Editing a minibinder against a DUF1801 domain-containing protein

A tryptophan in a target loop, surrounded by binder methionines and a phenylalanine, was the most distinctive residue of this site. The target was a DUF1801 domain-containing protein from Pseudomonadota, possibly a single domain of it, and the binder was a helical minibinder of 84 residues. All structures and binding effects here were computed, and none was measured.

Target sequence: MNPKISDLKPDADGVTRLSGGNPQIAKGYGDEVVQNYIAALTGWQQREAKIIDSLITAAVPNVLKAVKWNSPMYAVTEHHYFTSFYAMKNYLKVGFFNGGQLVPAPPEPSKNPDVRYLHVTEAGFDHAQFSAWIKAAAQLPGEKM

Starting binder: SSNLIEELTMEELEKLIRIQAKEMGMSKKNVKAIMNLYNQGEGMTAKEFIEYVAARRKEPAAFMLNMVFDGIQSSLEEKEKAAQ

Backbone model:
Amino acid sequence: MNPKISDLKPDADGVTRLSGGNPQIAKGYGDEVVQNYIAALTGWQQREAKIIDSLITAAVPNVLKAVKWNSPMYAVTEHHYFTSFYAMKNYLKVGFFNGGQLVPAPPEPSKNPDVRYLHVTEAGFDHAQFSAWIKAAAQLPGEKM
Amino acid sequence: SSNLIEELTMEELEKLIRIQAKEMGMSKKNVKAIMNLYNQGEGMTAKEFIEYVAARRKEPAAFMLNMVFDGIQSSLEEKEKAAQ
């Protein structure tokens, strides 16, 4: 049984986190809000999230960033996001909103056939493949949110 | 484990939709849109309703609800692993 969100208390650093660890960061736009989200992660999740953000930024210069739905979001065109990620207890869930159009498709399915996921664990992930997915995804329409 | 969300009753699914949308920080307006769509599923099994929402995936409310479904599925998978 998961506790209600209203029953959660901020941790010692002032950040409220769900039982799976995802920090609750207010909606906002720009790099600063995404860096605040990443700074609120701990351990291997923070390490891997820094790599994810760095690879996206390198692959898509001038990428637009936001935090929406307690998740970092990345776009080429304002409000049309191509990828996001969210911290689960045992992995970071990286979403590709047009993932069904990527070759190869990211491995994890969605009930929405247009969407695919990559699960990043403590073991890491294939950085070259990830960069290629990001470059390709940035050329697709994304999802208006 | 691959379709745990489809094994829920619609009553169980409603409760998890509300919890998951709140955990995602969705606005009251978005939650209202999602729940209006949920109400169109009266009489369906959870599997039928999930397929119905997937077929409408280009509509904003259906897109949001599909993302909620993916979150529910992920949470159920984590609970299943923890119990093994």

That tryptophan, target W69, lay against binder M24, M26, F63, M64 and M67. Binder helix 4 also reached target S110 and Y117 through D70, and the target's M88–Y91 loop through E78. The starting design served as the current lead until a variant bettered it.

1. K22P/K79M sharply weakened predicted binding. K22, in binder helix 1, had rested against target I5, while K79 in helix 4 had no consistent partner. The variant could not be placed reliably on the target. Proline lacks the backbone NH that a helix needs and may have distorted helix 1, though its effect was not separated from that of K79M.

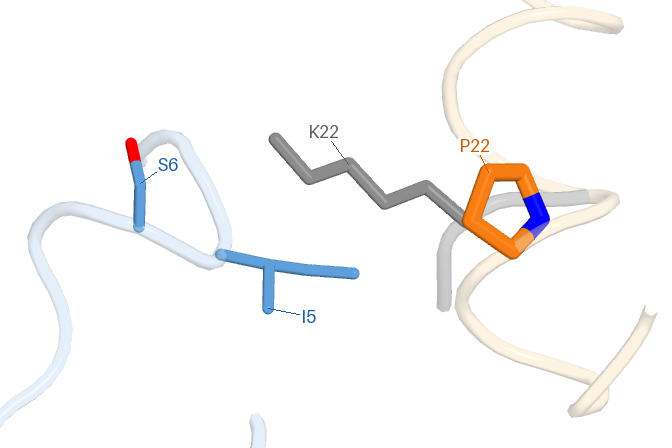
K22P overlaid on the earlier pose near target I5 and S6, with the old side chain gray, the new one orange and target residues blue. In every panel, a dashed line is a polar contact in that particular model; the text counts only contacts that most of the models share.

2. After I19G/E78Q, the current lead remained by far the better predicted binder. Binder E78 had lain against target M88, K89 and Y91 and hydrogen-bonded to the backbone of K89 and N90. No dependable complex emerged. Glutamine removed a charge well suited to backbone NH groups, while glycine may have loosened binder helix 1, even though I19 had made no regular target contact.

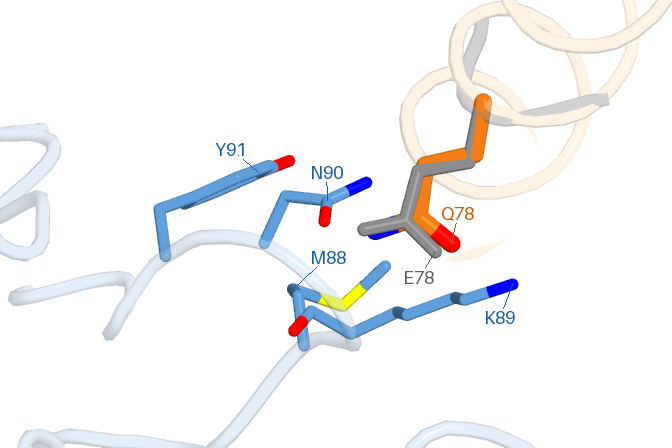
E78Q overlaid on the earlier pose, with target M88, K89, N90 and Y91.

3. With M24G/E78Y, the modelled complex was much less stable, and its geometry was uncertain. Glycine removed the helix 1 side chain that had touched target W69, and tyrosine put a bulky, neutral ring where glutamate had gripped the target's K89 loop. Either change could have caused the loss.

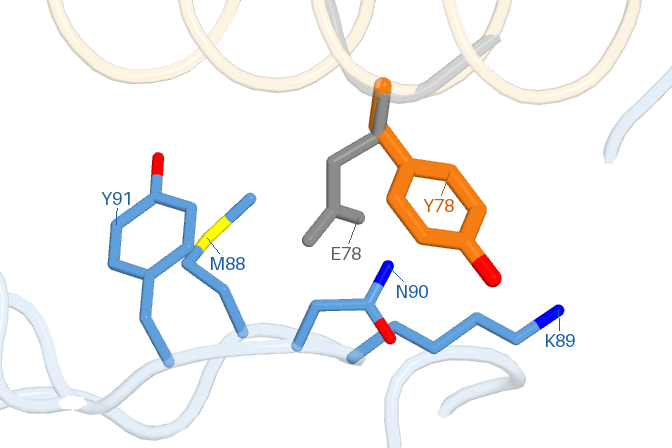
E78Y on the earlier pose, beside target M88 through Y91.

4. Per the model, binding after N3S/M26K fell steeply. Both binder residues sat in loops, N3 hydrogen-bonded to target K111 and M26 against target W69. The variant gave no trustworthy arrangement to inspect. A charged lysine plausibly suited the nonpolar cluster around the tryptophan poorly, and serine may have been too short to keep the hydrogen bond.

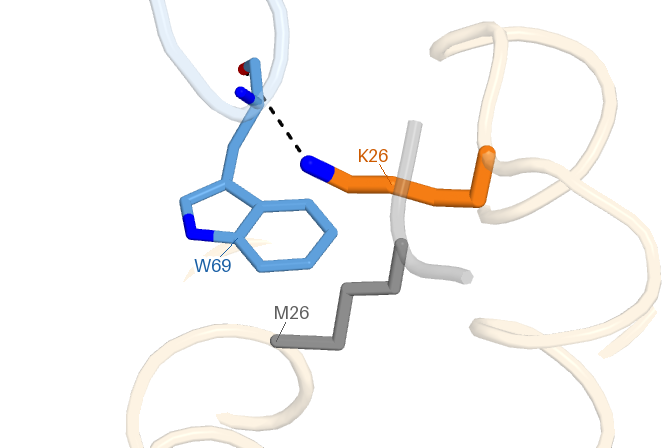
M26K beside target W69.

5. E23A/M26R greatly reduced computed affinity and left the binding mode unresolved. E23, in binder helix 1, had touched target L18 and used its backbone to hydrogen-bond with target N70. Alanine could in principle have kept that bond. Suspicion fell on again replacing binder M26 with a positive residue beside target W69, although neither edit was tested alone.

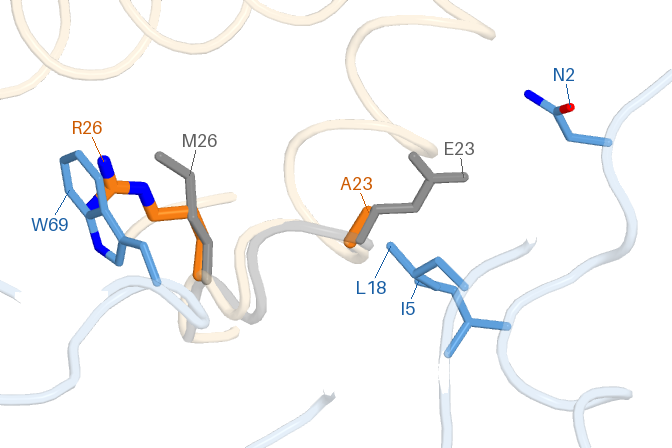
E23A/M26R on the earlier pose, with target N2, I5, L18 and W69.

6. S74Y/E78R left the current lead far ahead in predicted binding. S74, in binder helix 4, had sat against target M88 and hydrogen-bonded to target Y91 and K93. Tyrosine was probably too large for that spot, and arginine reversed the binder's charge one turn along. The variant found no convincing placement.

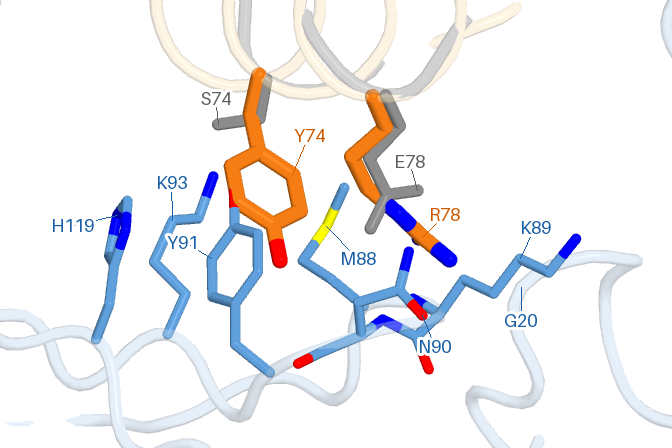
S74Y/E78R on the earlier pose, with target residues including M88, K89, Y91 and K93.

7. Once the binder acquired E6K/R57Y, the complex was predicted to be far less stable, with no well-defined structure. Both binder loop residues had formed salt bridges, E6 with target K111 and R57 with target D114. R57 had also stretched along target N112 and P113. The edits likely spoiled the charge matching with this loop, setting lysine against lysine and taking a partner from the aspartate.

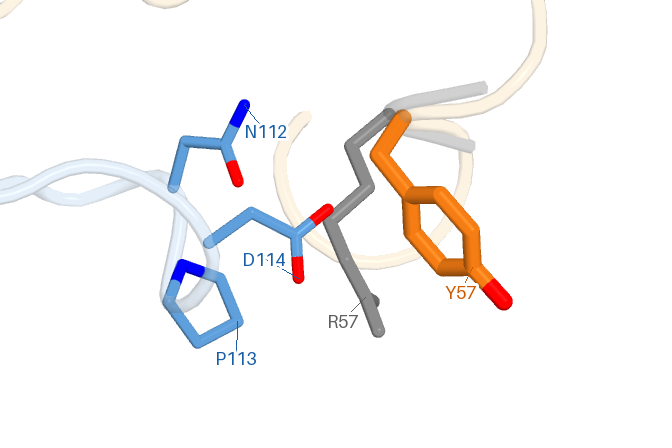
R57Y on the earlier pose, near target N112, P113 and D114.

8. Modelled binding after A55E/N66L moved upward. In binder helix 4, N66 had touched target N112, whereas L66 reached K111 as well, and neighbouring binder M67 gained contact with target V115. Leucine may have suited the hydrocarbon stem of the lysine. Binder position 55, in helix 3, had no lasting target contact before or after, but an indirect contribution could not be excluded. Both edits were carried forward in the new current lead.

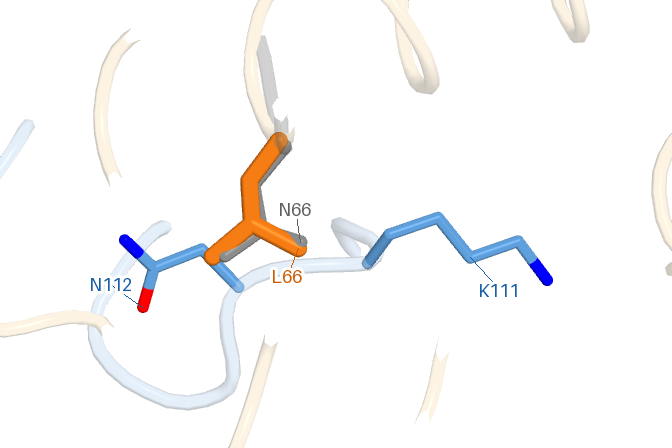
N66L with target K111 and N112.

9. D70L/E78Y severely weakened predicted binding. Binder D70 had hydrogen-bonded to target S110, Y117 and the backbone of K111, which a leucine side chain cannot do. The binder adopted a different pose, with L70 against target M1 and P3 and Y78 lacking a regular partner. Losing both carboxylates probably released helix 4 from its site.

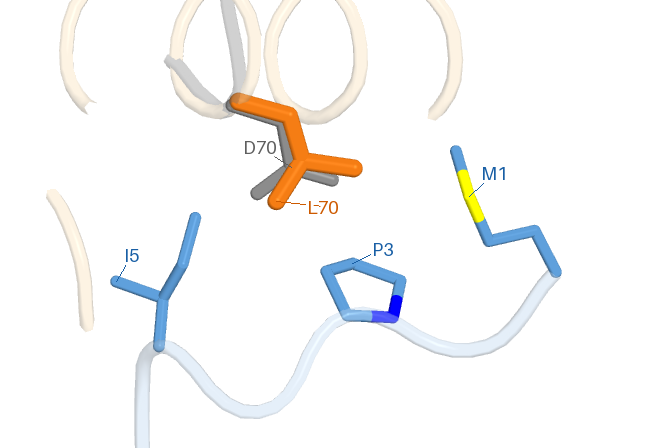
D70L near target M1, P3 and I5, with the old binder overlaid on the new pose.

10. With E23S/M64Y, the current lead was roughly matched as a predicted binder, and it was retained. Binder S23 kept the backbone hydrogen bond to target N70 but lost the glutamate's contacts with target I5 and L18. Binder Y64 met target W69 as methionine had, while binder F63 lost touch with that ring. The E23 side chain thus appeared dispensable here, which pointed further toward M26R in round 5.

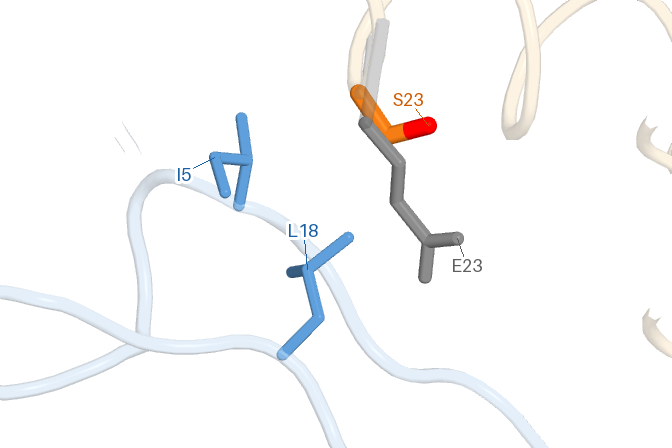
E23S with target I5 and L18.

11. E23Q/E78R made the computed complex much less stable. The pose shifted, and neither new residue held a consistent contact, so the links from these positions to target I5, L18, N70, M88 and K89 were gone. Since binder position 23 had tolerated serine, charge reversal at E78 seemed the likelier cause.

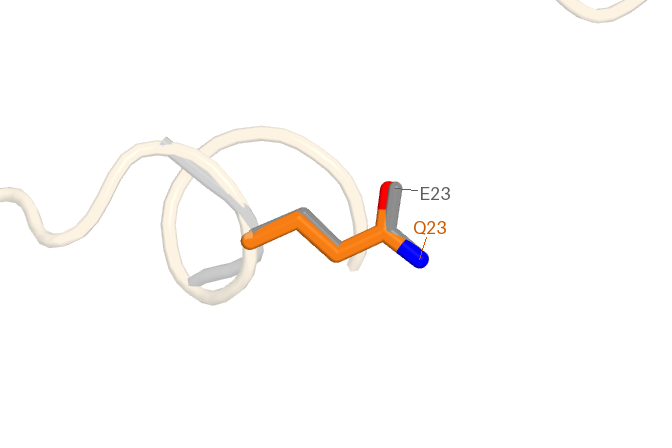
E23Q, with the old binder overlaid on the new pose.

12. Per the model, binding after I50R/E78W dropped far below that of the current lead, and the binder's position became uncertain. I50, in binder helix 3, had offered target K111 a nonpolar surface, where arginine risked repulsion. Tryptophan, for its part, could not accept the hydrogen bond that binder E78 had made with the backbone of target K89.

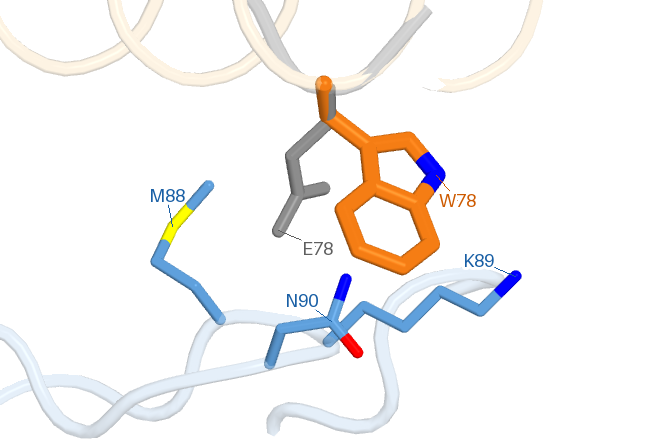
E78W on the earlier pose, beside target M88, K89 and N90.

13. R57I/F69Y cut predicted affinity heavily and yielded no credible complex. Like tyrosine before it, isoleucine could not replace the salt bridge from binder R57 to target D114. F69, in binder helix 4, had leaned on target K111 in the current lead, so the added hydroxyl may also have disturbed the fit to this loop.

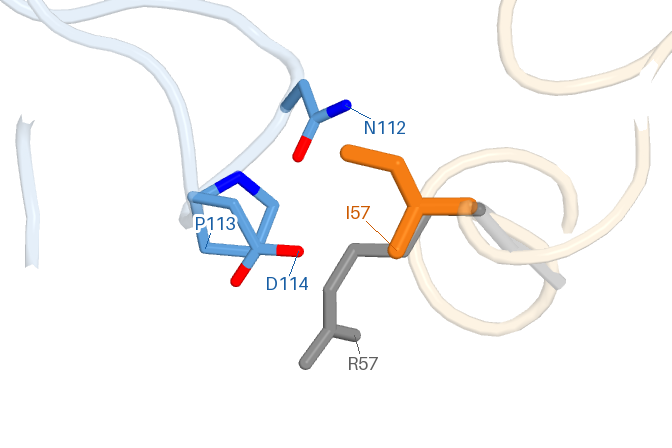
R57I on the earlier pose, with target N112, P113 and D114.

14. Against L66P/F69L, the current lead was expected to bind much better. Binder L66 had covered target K111 and N112, with binder F69 also touching K111. The variant could not be positioned with any certainty. Proline probably disrupted helix 4 amid its contact residues, and the smaller leucine at position 69 may have added to the loss.

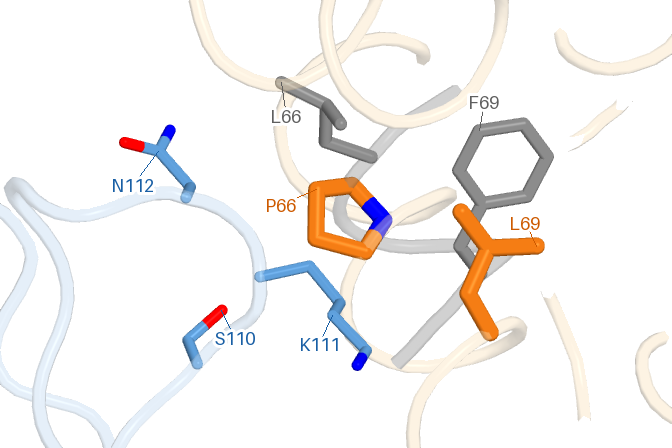
L66P/F69L with target S110, K111 and N112.

15. With F63W/E78H, the predicted complex lost much of its stability and had no clear geometry. F63, in binder helix 4, had nestled among target W69, F97, E143 and M145, where a larger ring might not fit. However, histidine also removed the binder carboxylate facing target K89, so the result said little about F63W alone.

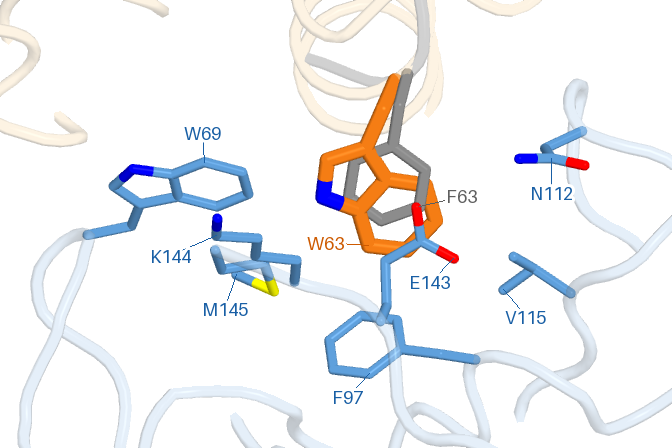
F63W on the earlier pose, among target residues including W69, F97, E143 and M145.

16. Computed binding after N36D/M64I rose. Binder I64 kept the contact with target W69, and position 36 in binder helix 2 remained without a regular partner. The pose shifted, bringing binder E12, L16 and I19 of helix 1 against target I5, L18 and T16, respectively, while binder M67 left target V115. The shorter, branched isoleucine may have allowed this resettling, but the paired edits could not be credited separately. Both entered the current lead.

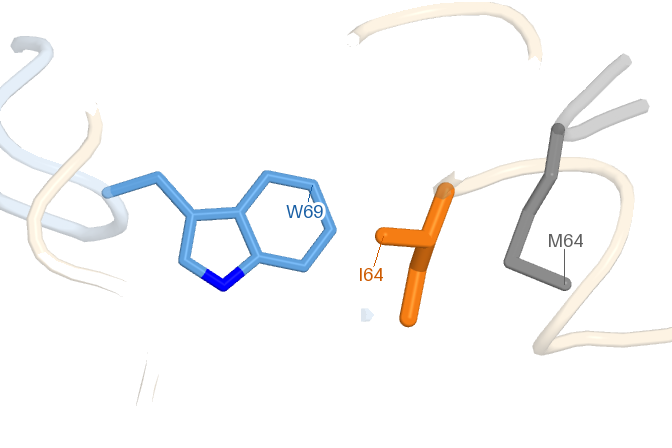
M64I beside target W69.

17. N3D/M26H left predicted binding about as it was, and neither edit was kept. Binder D3 turned the hydrogen bond with target K111 into a salt bridge, and binder H26 stayed against target W69. Binder M67 traded target F97 for V115, while binder I19 and M24 lost target R17 and W69, respectively. Gains and losses may have cancelled. Histidine, aromatic and mostly neutral, seemed acceptable where lysine and arginine had accompanied large declines.

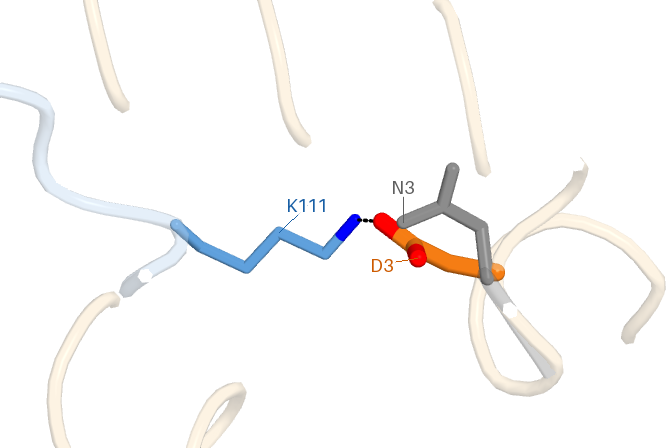
N3D with target K111.

The best design overall came from round 16 and carried N36D/A55E/M64I/N66L. It was predicted to bind far better than the start, and its interface was modelled with confidence.

Final binder: SSNLIEELTMEELEKLIRIQAKEMGMSKKNVKAIMDLYNQGEGMTAKEFIEYVAERRKEPAAFILLMVFDGIQSSLEEKEKAAQ

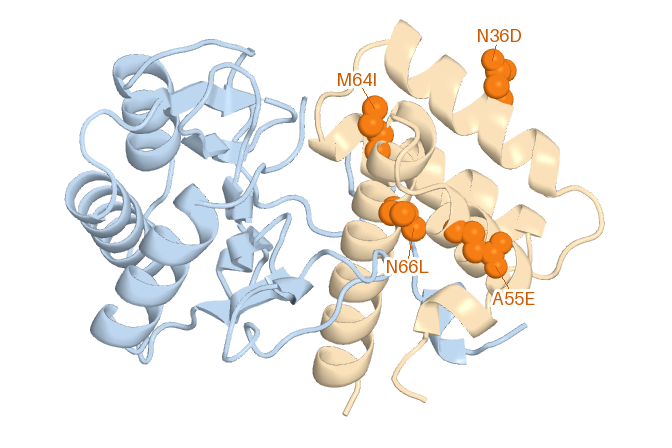
The whole final complex, with the target pale blue, the binder pale orange and side chains that differ from the start as orange spheres.

The predictions favored a binder that surrounded target W69 with uncharged, largely nonpolar side chains: M24, M26, F63, I64 and M67. At the target's K111–D114 loop, they favored nonpolar binder I50, L66 and F69 against the lysine, with an acid at binder position 6 and arginine at 57 to match the charges. Binder helix 4 supplied the polar anchors: D70 for target S110 and Y117, a small S74 for target Y91 and K93, and E78 for the backbone of target K89 and N90. Binder helix 1 added contacts around target I5 and L18.

Because every edit came paired, preferences at single positions remained inferences. The best supported was to keep binder E78, since every replacement accompanied a large predicted loss. Binder positions 3, 23, 26 and 64 allowed some variation. The predictions disfavored variants with proline or glycine in the contacting helices, a positive charge at binder position 6, 26, 50 or 78, loss of R57, or bulky or nonpolar substitutes for the polar anchors.